# Nanobody changes at a helical face of a NifU domain

A lysine on one target helix meets the nanobody's CDR3 with its charge, its aliphatic stem and its backbone. The target is a NIF system FeS cluster assembly NifU C-terminal domain-containing protein from unclassified Chloroflexota.

Target sequence: MEDRVEKIIDKVRPAFGVNIVELVTIRDGVVEVRVIPSACAAGISQETVLLLLEEQIKEEMPEIKEVVAVEA

Starting nanobody: QVQLQESGGGSVQAGGSLRLSCVASGSLSSLKMTDWYRQAPGKQRELVAGIFRSGRIFYGDFVKGRFTISRDNAKNTVYLQMDSLKPEDTAVYYCAALRIRGDELGEMYWGHGTQVTVSS

Predicted structure:
């Protein structure tokens, strides 16, 4: 399951700008990621990154309920 | 491989409106999403709005209901309606698209940009 989510993150990565997204865990249909903004981030908020990820993840893995960010 | 062409830019006074268009060379249904970005002189490019193939729409924080994204799949065109324009909206506006095909990495495509100038 983690491997498949990592591939999905890679598919959407070109749309993240310079934000770094790391998979933390998957539990009970919830994907937890860490979003690490760059000082040079191009006006793409954490909420937008999560939205992009969630849209693709739910399309490929309909069993996933939501994607959330966790603190470092 | 995907070509995007913006149009509709120009000069307006503050409080005015403009509608930008972006025509894609292929079917919009082949793209995961189509977006508008902008870049002002000396600033980094920032997201304005986007629309997924599914029809789900999202906006950048600064928009606050002043801009509306829409599309016409029959014309392979995405629109940005910009109302209540302010001088700080002055920028080059770029159309962009994300294509995802099967297990391949995603690819971002960019248009050449159209200038929007808002005078006080």
């Amino acid at each position: 399951m983690e491997d498949r989510v990592e591939k999905i993150i890679d598919k959407v990565r070109p749309a993240f700008g310079v934000n770094i997204v790391e998979l933390v865990t998957i539990r009970d249909g919830v994907v937890e990621v860490r979003v690490i903004p760059s000082a040079c981030a191009a006006g793409i908020s954490q909420e937008t990154v999560l939205l992009l990820l969630e849209e693709q993840i739910k399309e490929e893995m309909p069993e996933i309920k939501e994607v959330v960010a966790v603190e470092a | 491989q995907v070509q995007l062409q913006e149009s509709g830019g120009g000069s307006v006074q503050a409080g005015g409106s403009l509608r930008l268009s972006c025509v894609a060379s292929g079917s919009l249904s082949s793209l995961k999403m189509t977006d508008w970005y902008r870049q002002a002189p000396g600033k980094q490019r920032e997201l304005v709005a986007g629309i997924f193939r599914s029809g789900r729409i999202f906006y950048g924080d600064f928009v606050k209901g002043r801009f509306t994204i829409s599309r016409d799949n029959a014309k392979n065109t995405v629109y940005l309606q910009m109302d209540s324009l302010k001088p700080e909206d002055t920028a080059v506006y770029y159309c962009a698209a994300l294509r995802i095909r099967g297990d391949e990495l995603g690819e971002m495509y960019w248009g050449h940009g159209t200038q929007v100038t808002v005078s006080s």

All structures and binding effects here are computed, not measured. Numbering is sequential along each chain, and changes are always in the binder. Each mutant is compared with the parent sequence, the best design so far.

## G106W

G to W at position 106 is a predicted regression from the parent sequence. This CDR3 glycine makes a backbone-to-backbone hydrogen bond with target K11. The mutant cannot be placed reliably, perhaps because an indole crowds that close approach.

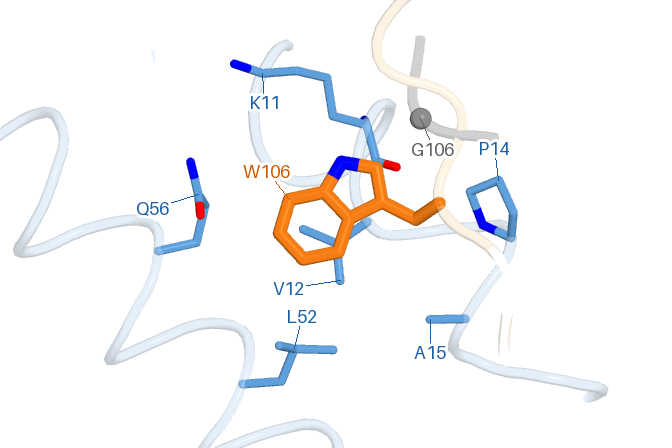
G106W near target K11, P14 and A15, with the old residue gray, the new one orange and the target blue. Each close-up shows one of several predicted models, with close polar atoms joined by dashes; the text goes by what most predictions agree on, which may be fewer bonds.

## S54I

With S to I at position 54, the mutant is predicted to bind less strongly. The CDR2 serine hydrogen-bonds to target E55, which isoleucine, lacking a hydroxyl, only grazes. Binder R56 also loses its salt bridge to target E54, so this acidic patch seems to prefer a small polar neighbor.

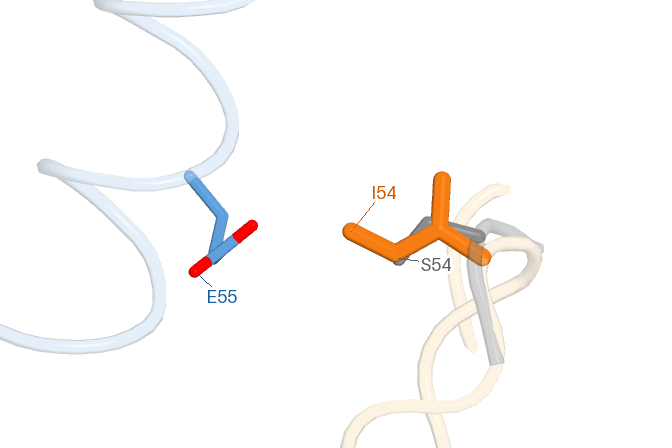
S54I beside target E55.

## R56I and G106K

For R to I at position 56 with G to K at position 106, the computed result is a large loss. Isoleucine cannot replace the CDR2 arginine's salt bridges to target E54 and E55, and lysine brings like charge toward target K11. Either could matter, but no dependable complex emerges.

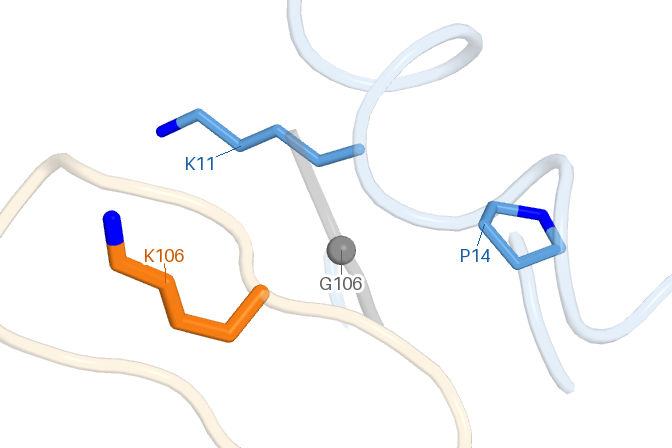
G106K laid onto the earlier pose, near target K11 and P14.

## K32Y, F52I and G106N

In the model, K to Y at position 32, F to I at position 52 and G to N at position 106 appear neutral together, so the parent sequence stays. In CDR1, tyrosine gives up a salt bridge to target E59 but adds packing against target V12 and L52. Isoleucine keeps the ring's contacts with target L51, L52 and E55, while asparagine loses the backbone bond to target K11. Gains and losses may cancel.

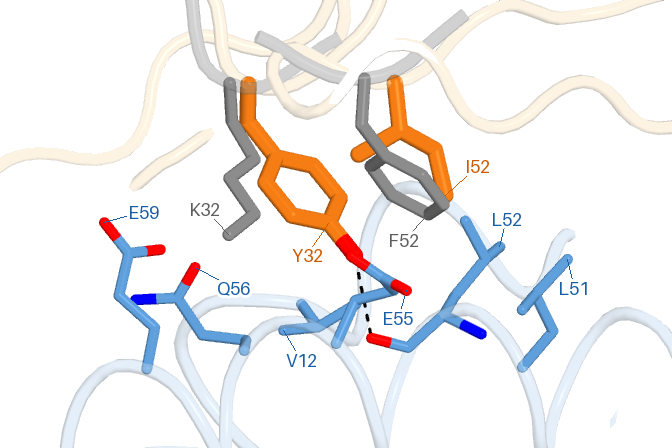
K32Y and F52I among target V12, L51, L52, E55, Q56 and E59.

## F52W, F58V and G106Q

Given F to W at position 52, F to V at position 58 and G to Q at position 106, expected binding is greatly diminished. The original CDR2 rings cover target T48, L51 and L52, and resizing both may spoil that fit. Without a trustworthy structure, crowding at position 106 is equally plausible.

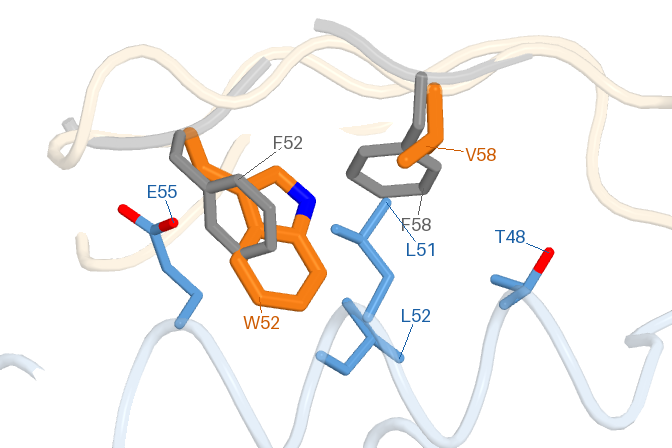
F52W and F58V laid onto the earlier pose, by target T48, L51 and L52.

## K32F, I57T and L98F

K to F at position 32, I to T at position 57 and L to F at position 98 give a predicted improvement and are carried forward. Binder F32 trades the salt bridge with target E59 for packing along target L52, E55 and Q56. In CDR3, F98 reaches target V12 and P14 as well as A15, the leucine's partner. Position 57 makes no lasting contact either way. Broader nonpolar burial probably helps, though no change is isolated.

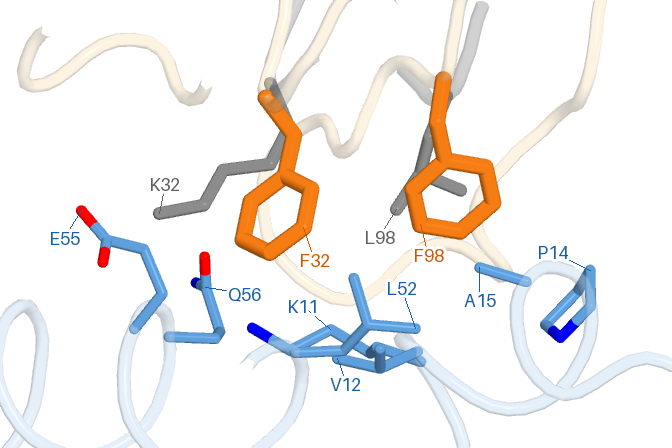
K32F and L98F against target V12, P14, A15, L52 and Q56.

## F52M and D103Y

With F to M at position 52 and D to Y at position 103, the mutant is predicted to bind far less strongly. A flexible chain replaces the ring on target L51 and L52, and a negative charge near target K11 disappears. The pose is too uncertain to separate these effects.

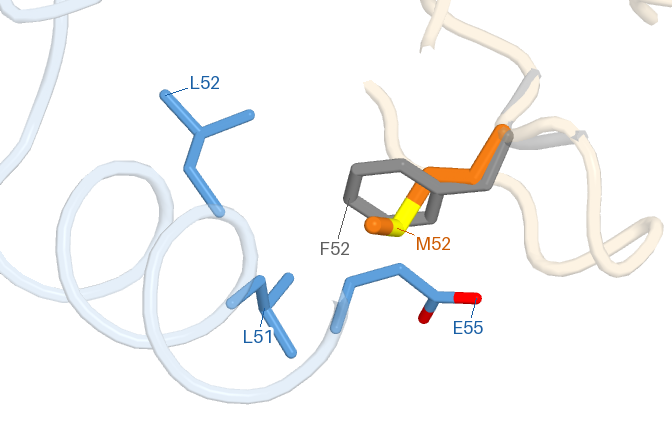
F52M laid onto the earlier pose, by target L51, L52 and E55.

## F98V and G102Y

For F to V at position 98 with G to Y at position 102, the modelled result is a loss. Valine reaches only target A15, giving up V12 and P14, while tyrosine loses glycine's backbone hydrogen bond to target K11. Both plausibly loosen CDR3.

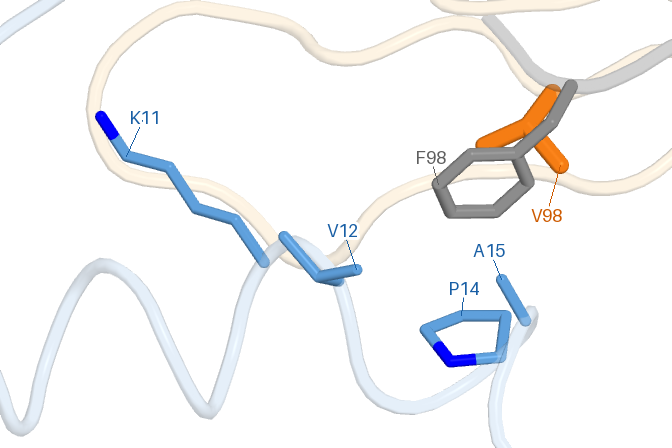
F98V facing target V12, P14 and A15.

## F58D and G106Y

F to D at position 58 with G to Y at position 106 appears to compromise predicted binding severely. A carboxylate replaces the ring resting on target T48, and a bulky ring replaces the glycine beside target K11. Lost packing and crowding are possible causes, but the mutant has no reliable placement.

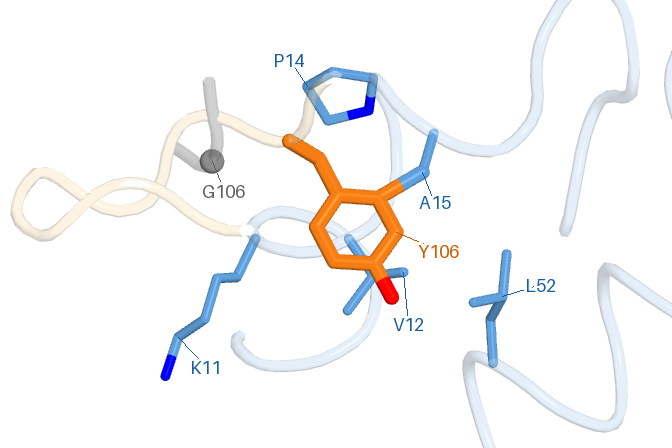
G106Y near target K11, P14 and A15.

## L105K and E107T

Given L to K at position 105 and E to T at position 107, the model expects improved binding, and both join the parent sequence. Leucine's packing on target P14 gives way to light lysine contacts with target D10, K11 and P14, while position 107 still has no steady partner. Elsewhere, binder D103 regains a salt bridge to target K11, and binder F58 regains target L51. The direct contacts explain little, so the benefit may be indirect.

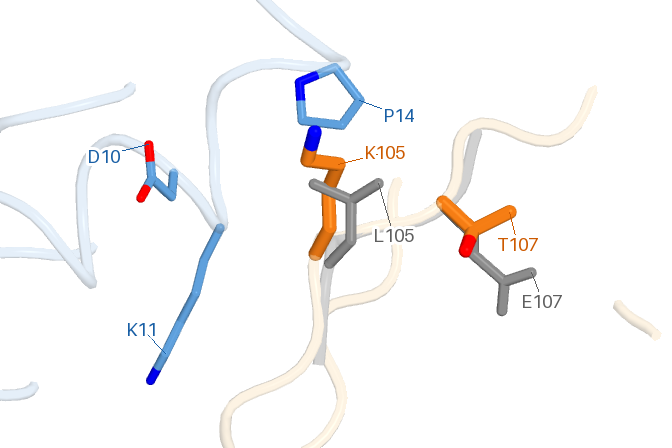
L105K and E107T with target D10, K11 and P14.

## F58L and I100V

F to L at position 58 with I to V at position 100 is a large predicted regression. Leucine keeps target L51 but loses T48, and valine keeps target K11 but loses Q56. The salt bridge from binder D103 also goes. Both replacements are hydrophobic, suggesting that reach matters too.

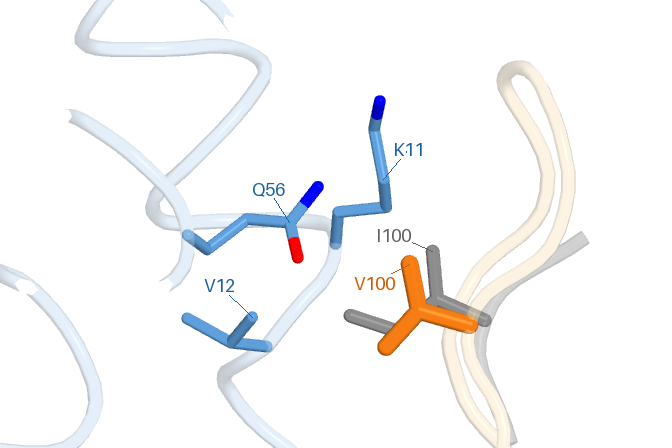
I100V near target K11, V12 and Q56.

## F52V

With F to V at position 52, the mutant is predicted to bind more strongly and becomes the parent sequence. Valine keeps target L51 and E55 but releases L52. Binder S54 adds a backbone hydrogen bond to target E55, and framework L47 gains a backbone bond to target A42 and packing against target I44. The smaller side chain may let neighbors settle closer.

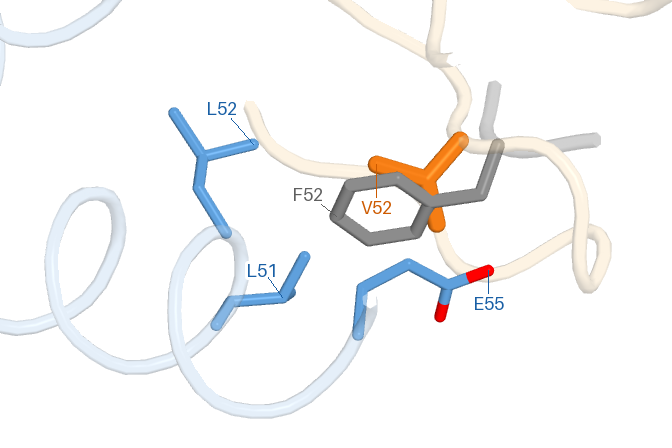
F52V beside target L51, L52 and E55.

## F32Y, I100P and E104Q

For F to Y at position 32, I to P at position 100 and E to Q at position 104, the computed result is a heavy loss. Binder F32 and I100 both lie against target Q56 beforehand, while E104 only brushes target K11. Proline may distort CDR3, but there is no credible pose to confirm it.

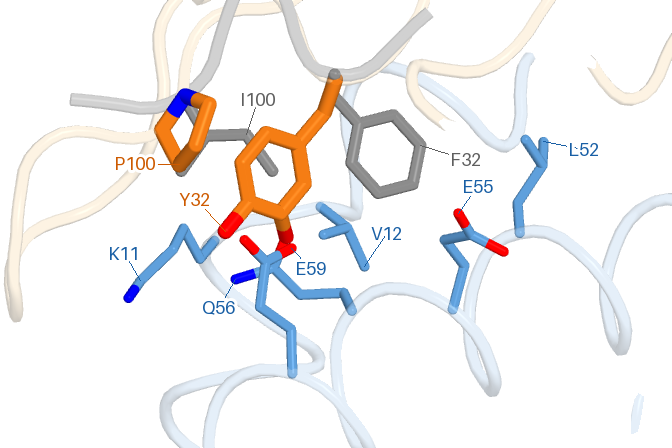
F32Y and I100P near target K11, L52 and Q56.

## V52R

V to R at position 52 appears to compromise modelled binding badly. Valine sits against target L51 and E55, whereas the arginine mutant finds no convincing placement. Despite the nearby acid, a long charged chain probably fits this partly nonpolar spot poorly.

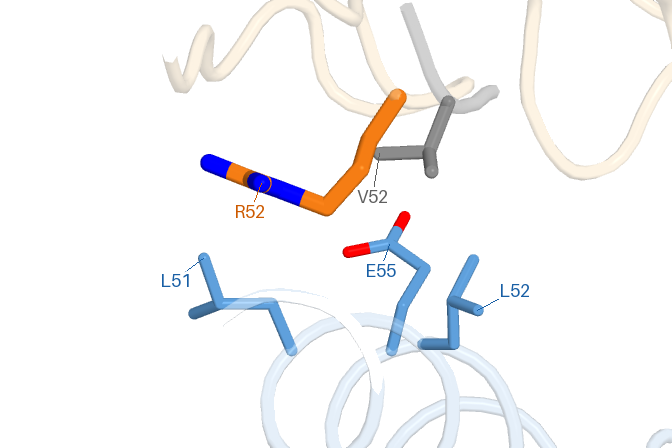
V52R beside target L51, L52 and E55.

## F32L and E104D

Given F to L at position 32 and E to D at position 104, expected binding is diminished. Leucine exchanges target L52 for V12, and position 104 still only skims target K11. Binder R53 loses its salt bridge to target E59, and binder K105 approaches the like-charged target R13, either of which may contribute.

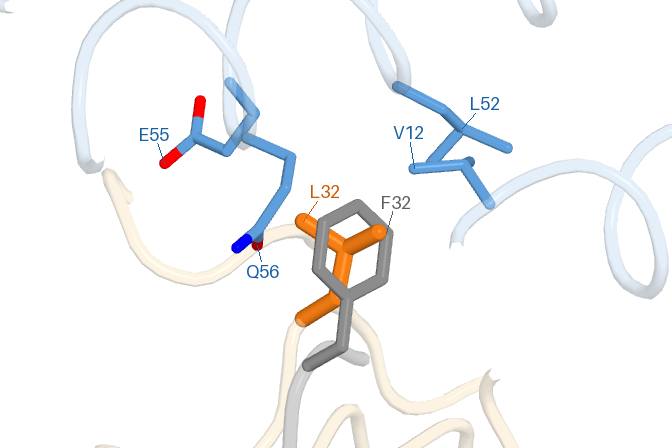
F32L among target V12, L52, E55 and Q56.

## F32I and R56T

F to I at position 32 with R to T at position 56 is a steep predicted regression. Isoleucine keeps the ring's partners. Threonine still touches target L51 but loses arginine's hydrogen bond to that backbone and its salt bridges to target E54 and E55, the likelier though unproven cause.

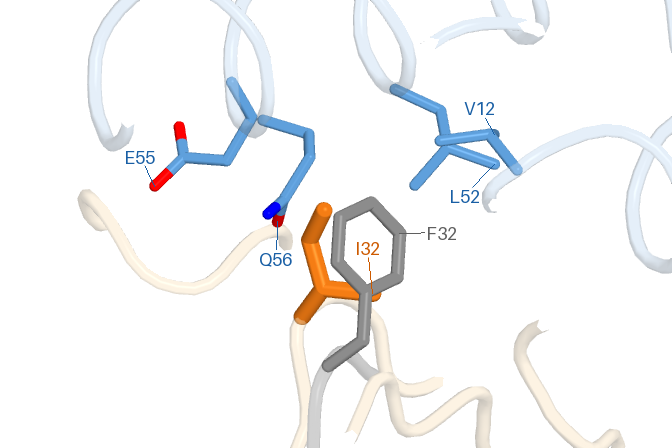
F32I among target V12, L52, E55 and Q56.

## The resulting design

The best design, predicted to be far better than the start, carries F32, V52, T57, F98, K105 and T107.

Final sequence: QVQLQESGGGSVQAGGSLRLSCVASGSLSSLFMTDWYRQAPGKQRELVAGIVRSGRTFYGDFVKGRFTISRDNAKNTVYLQMDSLKPEDTAVYYCAAFRIRGDEKGTMYWGHGTQVTVSS

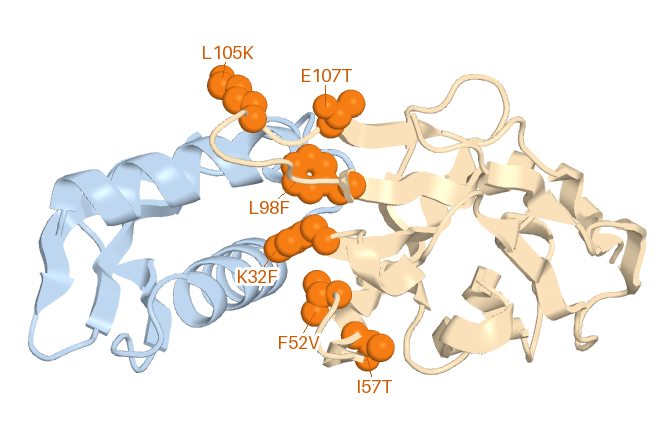
The final complex, with the target pale blue, the binder pale orange and changed side chains as orange spheres.

## What this target wants

Against the target helix spanning T48 to E59, the predictions favor a compact hydrophobic residue at binder position 52 and a small hydrogen-bond donor at 54, both supported by single changes. Combined changes suggest phenylalanines at 32 and 58 and arginine at 56, which joins binder R53 in pairing with the helix's glutamates.

Around target K11 to A15, they favor binder F98 and I100 for packing, glycines at 102 and 106 for backbone hydrogen bonds, and K105 together with T107.

They disfavor arginine at position 52, isoleucine at 54 and bulk at 106, although asparagine there is tolerated in one combination. Mutants that shorten binder R56, F58, F98 or I100 are also predicted to fare worse, always alongside other changes.